# Tuning a minibinder against an RNase H-like domain

The target was a reverse transcriptase RNase H-like domain-containing protein from the unclassified Closterium peracerosum-strigosum-littorale complex.

Target sequence: MSPPVLRISDPNRPYEFVTDVSDIAIGAVLLKDFGDGLQPVAYESRKLQGAEKNYAVHDKEMLAIVHAFKTWRCCLTGADVTVRTDHKSLQYLRAQPNLNPRQIRWLDFLESNFHYTITYKRGANNIADALTRPTVHTAAILIAQSNPLLT

Starting binder: DKELKKEILKLFKTNKEIRLGGYAYLILAMMKEKGSKDFSGLTNEELMSLAADAFAKEVKKELEKIKNQ

Folding the sequences together gives this model.
């Protein structure tokens, strides 16, 4: 028995997700803005396995996108999905003439099952980008200035 | 530390980028577990409180680094 996705009954709430890729793992954070800014709804993370560890960065990024769609298929099917990436070439996947067989299979899966847009975002205003910013340092400085007793 | 968390929550209310950082550190802390997690049952206040707990651990470390410079 498949549980229903809690957000499926809200057709005016498009989904966003961002991917997070490293040498050892892929992941994604599912996001939604309920009226007061983006917040996380779900996350998924897994280790790279076998040949995946040796994929080029482009293929690891694409794998993360495919994995997110598979993981959240029940809520993303029929939704309007924005995928945010810091890998610029992924915006043009549909137009690229030199896709390898793996990329073709992944693209066919995505195009056959989902309505989505891939948007390049260089380091601005999303959860994955926040992990690369010195927000902890900035917060510490502001707190030390306003309440030195906490130091 | 209750006082540190209070200051962090004040920052979350007035600074979207710091709040997103809090959310990111909450997610990072949970990424050590393989699987999926659903936050849809939480109010905005509950989510911010969890994020503040995760963020406070990192801010406390950073305050100690600043103190030792």
């Amino acid at each position: 028995m498949s549980p229903p996705v809690l957000r499926i009954s809200d057709p005016n709430r498009p989904y966003e997700f961002v991917t997070d890729v490293s040498d050892i793992a892929i992941g994604a954070v599912l996001l939604k803005d309920f009226g007061d800014g983006l917040q996380p709804v779900a996350y998924e993370s897994r280790k790279l396995q076998g040949a995946e560890k040796n994929y080029a960065v482009h293929d690891k990024e694409m794998l993360a996108i495919v994995h997110a769609f598979k993981t959240w298929r029940c809520c993303l099917t029929g939704a309007d999905v924005t995928v945010r990436t810091d890998h610029k070439s992924l915006q043009y996947l549909r137009a690229q003439p030199n896709l390898n067989p793996r990329q073709i299979r992944w693209l066919d899966f995505l195009e056959s099952n989902f309505h989505y847009t891939i948007t390049y975002k260089r380091g601005a205003n999303n959860i994955a980008d926040a992990l690369t910013r010195p927000t902890v340092h900035t917060a510490a400085i502001l707190i030390a200035q306003s309440n030195p007793l906490l130091t | 530390d209750k006082e540190l968390k209070k200051e962090i929550l004040k920052l979350f209310k007035t600074n979207k980028e710091i709040r997103l950082g809090g959310y990111a550190y909450l997610i990072l802390a949970m990424m050590k577990e393989k699987g999926s997690k659903d936050f849809s049952g939480l109010t905005n206040e509950e989510l911010m409180s969890l994020a503040a707990d995760a963020f406070a651990k990192e801010v406390k470390k950073e305050l100690e680094k600043i103190k030792n410079q």

All structures and binding effects described here were predicted by computer, and none is an experimental result.

## 1. R19K+E62R

Binder R19, in helix 2, grazed target D36. Binder E62, in helix 3, lay against target V136, H137 and A140 and hydrogen-bonded to H137. The variant scored below the starting design, which remained the template. It could not be placed reliably on the target. Reversing the charge beside H137 may have hurt, but either mutation could have been responsible.

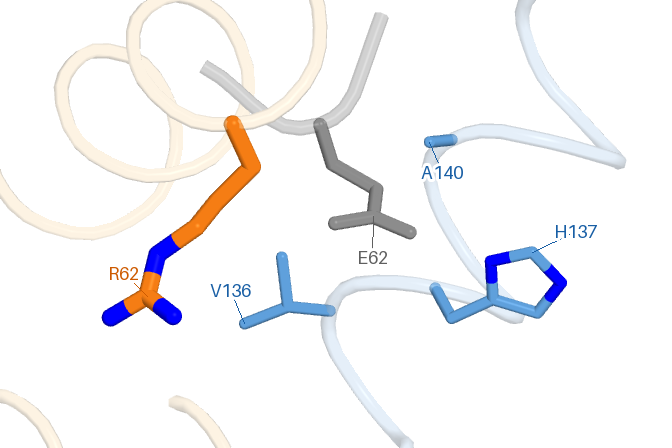
E62R near target V136, H137 and A140, overlaid on the earlier pose, with the old side chain gray, the new one orange and target residues blue. In every panel, a dashed line is a polar contact in that particular model; the description keeps to bonds found in a majority of the models.

## 2. G35K

The binder's loop residue G35 brushed target Y43, E44 and S45. Predicted affinity increased sharply, and this variant became the template. The lysine itself hardly met the target, but its neighbors K34 and S36 gained hydrogen bonds to target S45. Binder Y25 also reached target L131, while E7 left target L150. Replacing flexible glycine probably favored a loop shape that fitted the target's strand.

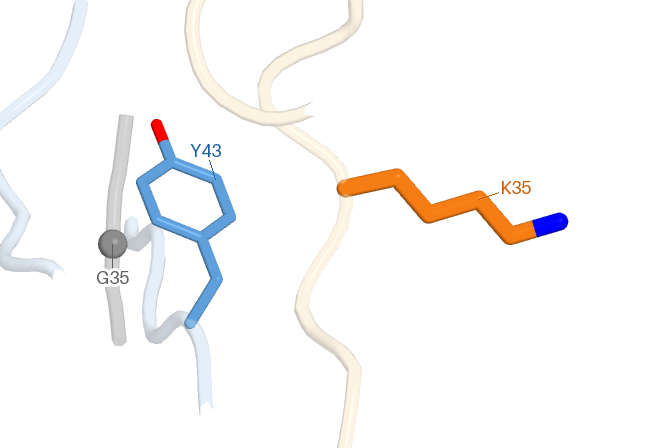
G35K near target Y43, with the old binder overlaid on the new pose.

## 3. L20Q+K37Y

Binder L20 skimmed target D36, G37 and L38, and binder K37 formed a backbone hydrogen bond with target Y43. The pair ranked higher and was carried forward. Q20 hydrogen-bonded to the backbone of target L38, Y37 kept the backbone pairing, and binder M31 reached target N125. An amide plausibly suits exposed backbone better than leucine does, although neither mutation was tested alone.

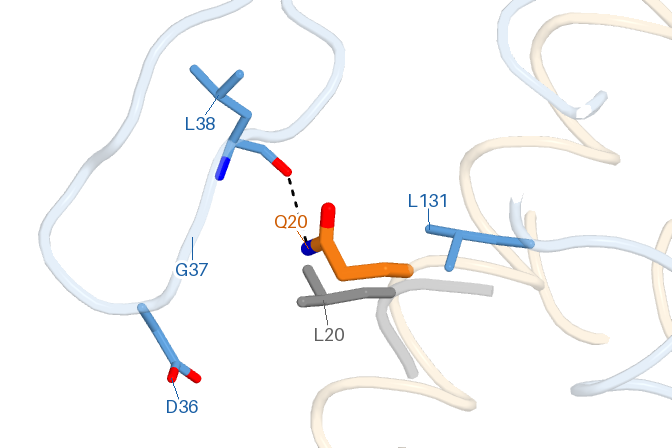
L20Q near target D36, G37, L38 and L131.

## 4. L4I+S40V

In helix 1, binder L4 rested on target I143 and L150, while binder S40 paired its backbone with target V41. This variant scored far below the template. I4 retained only L150, and V40 lost the backbone hydrogen bond. Both new side chains branch close to the backbone, which may have disturbed helix packing, strand pairing or both.

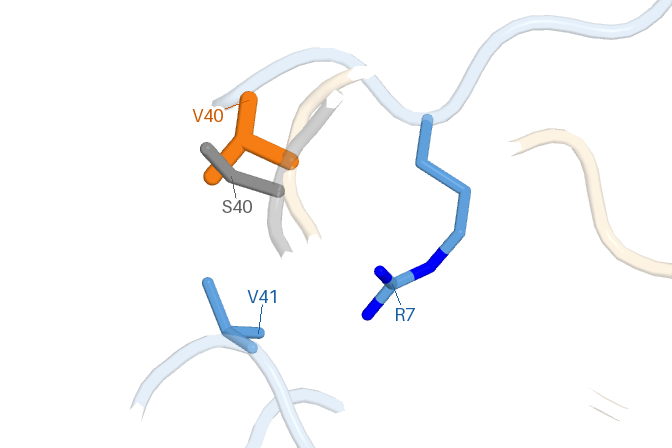
S40V near target R7 and V41.

## 5. E3F+S36Q

Binder E3 touched target L150, and binder S36 hydrogen-bonded to target E44 and the backbone of S45. Predicted affinity decreased steeply. F3 added contact with target N147, and Q36 kept the bond to E44 but not to S45. Nearby, binder M30 left target Y43, and K34 lost a salt bridge with target D20. The longer glutamine may have unsettled this region, though E3F could also have contributed.

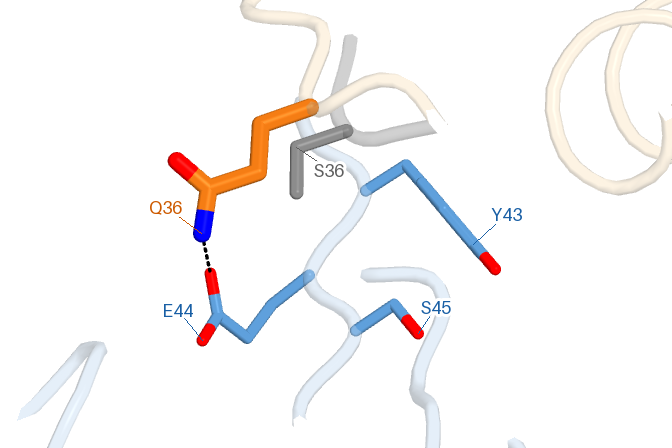
S36Q near target Y43, E44 and S45.

## 6. L9I

Binder L9, in helix 1, had no lasting contact with the target. The mutation was predicted to be harmless, and the template stayed as it was. Isoleucine made no steady contact either, as might be expected for a conservative swap away from the interface.

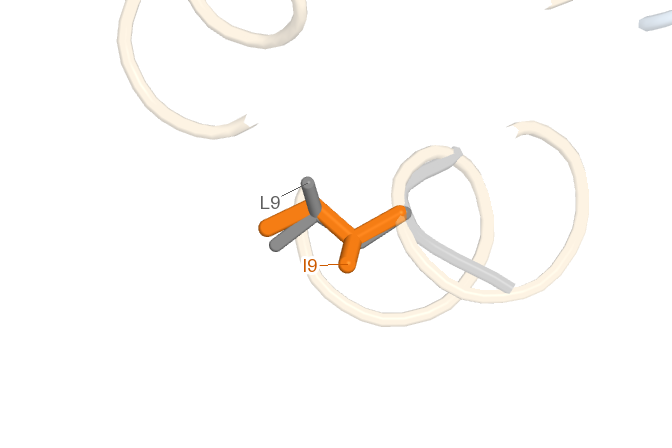
L9I, with no target residue close enough to draw.

## 7. K16P+E58Q

Binder K16 lightly touched target D36 and G37, and binder E58 leaned on target V136. The variant ranked lower than the template. Q58 still met V136, but P16 made no steady contact, and binder I27 and M31 lost target I127 and N125, respectively. Proline may have shifted helix 2, although the lost charges could also have mattered.

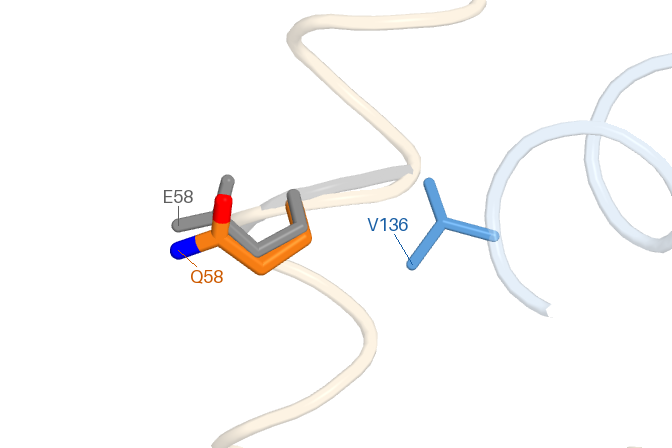
E58Q near target V136.

## 8. S36Q+L63V

Binder S36 bonded to target E44 and S45, while binder L63 sat on target A140. Together the mutations were predicted to be very harmful. Yet Q36 kept both hydrogen bonds, and V63 touched target T151 as well as A140, so the contacts offered little explanation. Sharing S36Q with variant 5 suggested that the loop prefers a small serine, without isolating the effect.

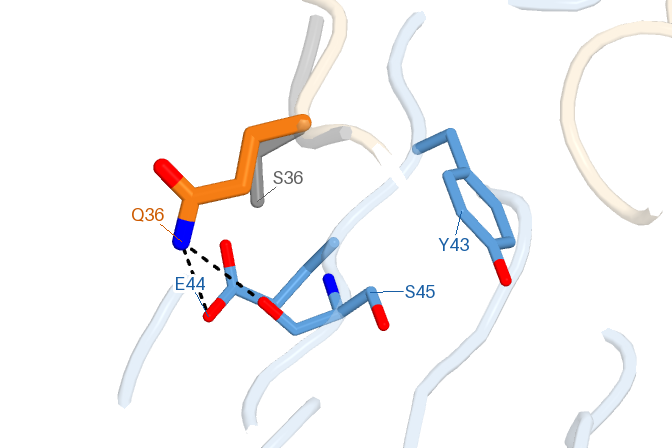
S36Q beside target Y43, E44 and S45.

## 9. A24Y+N44Y

Binder A24 contacted target A128, and binder N44 hydrogen-bonded to target R7. The variant scored level with the template and was not kept. Y24 spread across target I127, A128, L131 and P134, whereas Y44 gave up the hydrogen bond and only grazed target Q39. A gain in packing may have offset a polar loss, or neither mattered much.

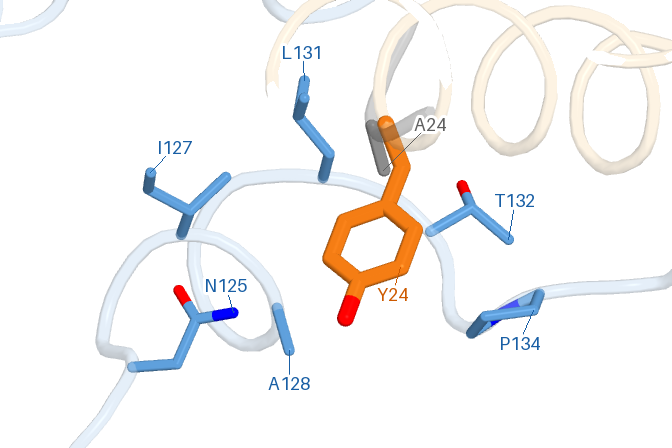
A24Y among target I127, A128, L131 and P134.

## 10. R19F+E58I

In the template, binder R19 formed a salt bridge with target D36, and binder E58 rested against target V136. Their replacement ranked far lower, and no dependable binding pose emerged. Phenylalanine cannot form that salt bridge, which may have contributed, but a second charged residue was made hydrophobic at the same time.

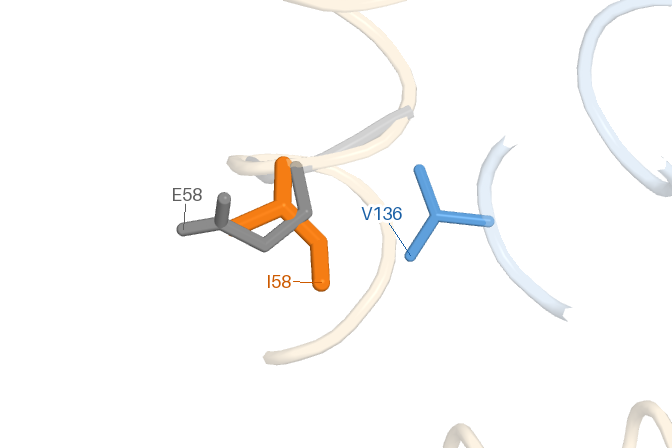
E58I near target V136, overlaid on the earlier pose.

## 11. M30F+I66L

Binder M30 lay against target Y43, and binder I66 against target A140 and I141. The pair was predicted to be helpful and became the template. F30 and L66 kept the same partners, while binder K34 gained contact with target A25. An aromatic ring may fit Y43 better, and leucine generally favors a helix more than isoleucine does, but the credit could not be divided.

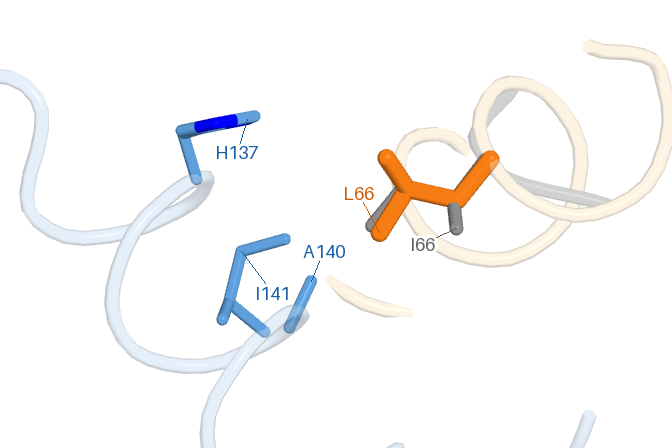
I66L near target H137, A140 and I141.

## 12. G21A+K65R

Binder G21 just reached target T135, while binder K65 had no stable partner on the target. Predicted affinity was essentially unchanged, so the template stood. A21 settled against T135, R65 brushed target H137, and binder E7 gained a hydrogen bond to target S146. Binder L66 lost target A140, perhaps cancelling these small gains.

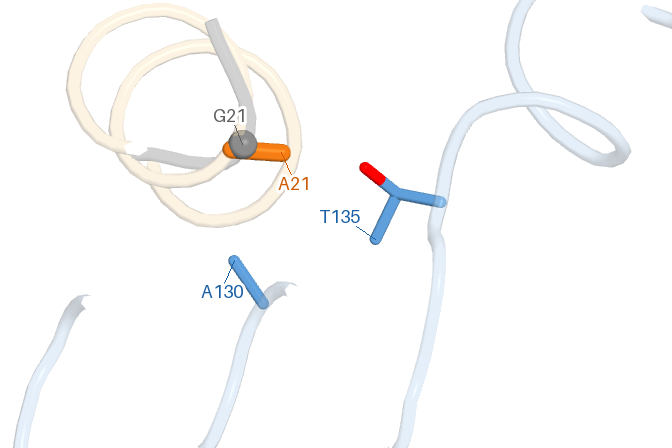
G21A near target A130 and T135.

## 13. L9I+L63I

Binder L9 had no steady target contact, and binder L63 covered target A140. The variant ranked alongside the template without replacing it. I9 stayed off the interface and I63 kept A140. Binder K67 gained a hydrogen bond to the backbone of target T151, while L66 lost A140. Since L9I alone had been neutral, L63I was probably tolerated too.

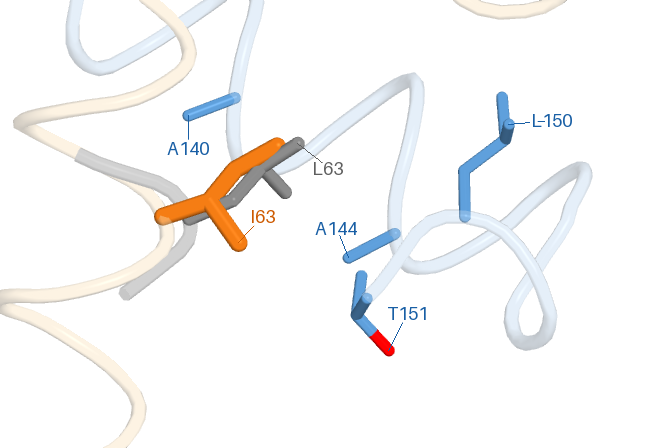
L63I near target A140, A144, L150 and T151.

## 14. G21A+L63I

Binder G21 skimmed target T135, and binder L63 met target A140. This combination scored about the same as the template and was set aside. Binder A21 and I18 both contacted T135, and I63 extended to target T151. These extra contacts were apparently too peripheral to matter.

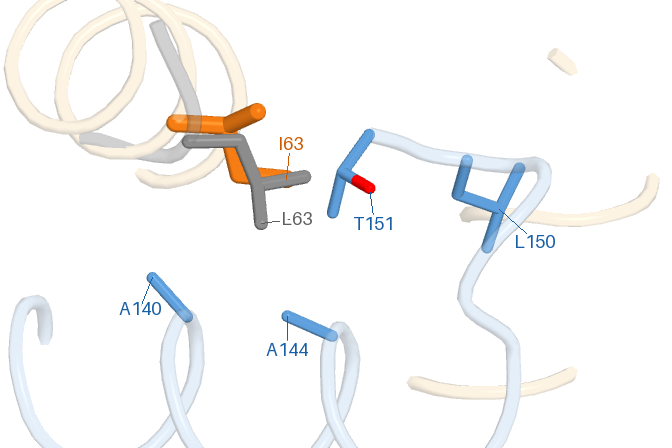
L63I beside target A140, A144, L150 and T151.

## 15. A56S+L63I

Both positions lay in binder helix 3, where A56 had no persistent target contact and L63 touched target A140. Predicted affinity decreased. S56 remained off the interface and I63 kept A140, while binder K34 lost target A25. Because L63I had been tolerated in other pairings, A56S was the likelier cause, perhaps because serine supports a helix less well than alanine.

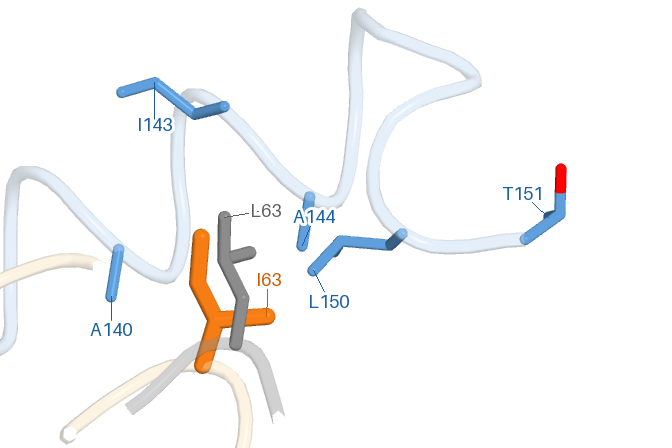
L63I near target A140, I143, A144, L150 and T151.

## 16. I18F+R19K

Binder I18 nestled against target A139, next to the salt bridge between binder R19 and target D36. The variant scored well below the template and had no trustworthy pose. Phenylalanine may have crowded the target helix, or lysine may have been a poor substitute for arginine. Every variant that replaced R19 had lacked a reliable pose, though each carried another mutation.

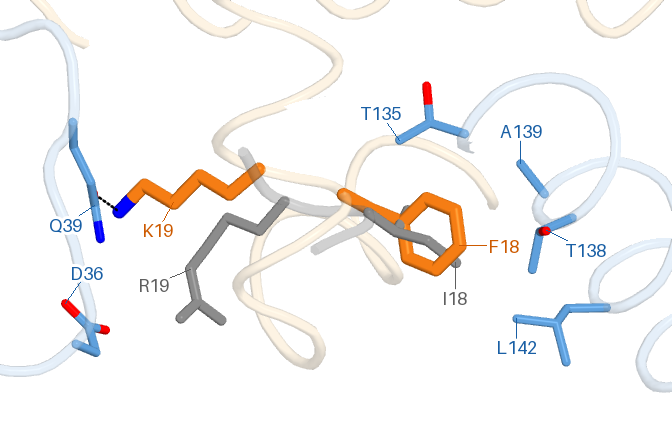
I18F+R19K near target D36, Q39, T135, A139 and L142.

## What the predictions favored

The best design was variant 11, which carried G35K, L20Q, K37Y, M30F and I66L. It ranked far above the start and had a confidently predicted interface.

Final binder: DKELKKEILKLFKTNKEIRQGGYAYLILAFMKEKKSYDFSGLTNEELMSLAADAFAKEVKKELEKLKNQ

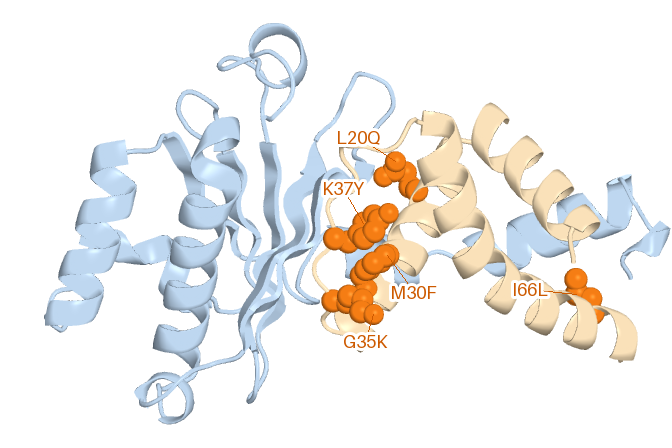
The final complex, with the target pale blue, the binder pale orange and side chains that differ from the start shown as orange spheres.

The predictions favored hydrophobic cover for the target helix spanning V136 to I143. Binder L4, L11, I18, F55, V59, L63 and L66 supplied it, and E62 added a hydrogen bond to target H137. Binder Y23, I27, F30, M31, F39 and L47 provided aromatic and aliphatic packing around target P40 and Y43.

Along the target's V41 to S45 strand, the models favored backbone pairing through binder residues 37, 39 and 40, with a small serine at 36. Lysine in place of glycine at binder position 35 gave the only improvement traced to a single mutation. The preferred design also had binder R19 facing target D36 and Q20 bonding to the backbone of target L38.

The predictions argued against replacing binder R19 or S36, and against combinations containing L4I+S40V, K16P+E58Q or A56S, although none of these mutations was tested singly. Extra bulk at binder positions 21 and 24 added contacts without a predicted benefit in the pairings tried.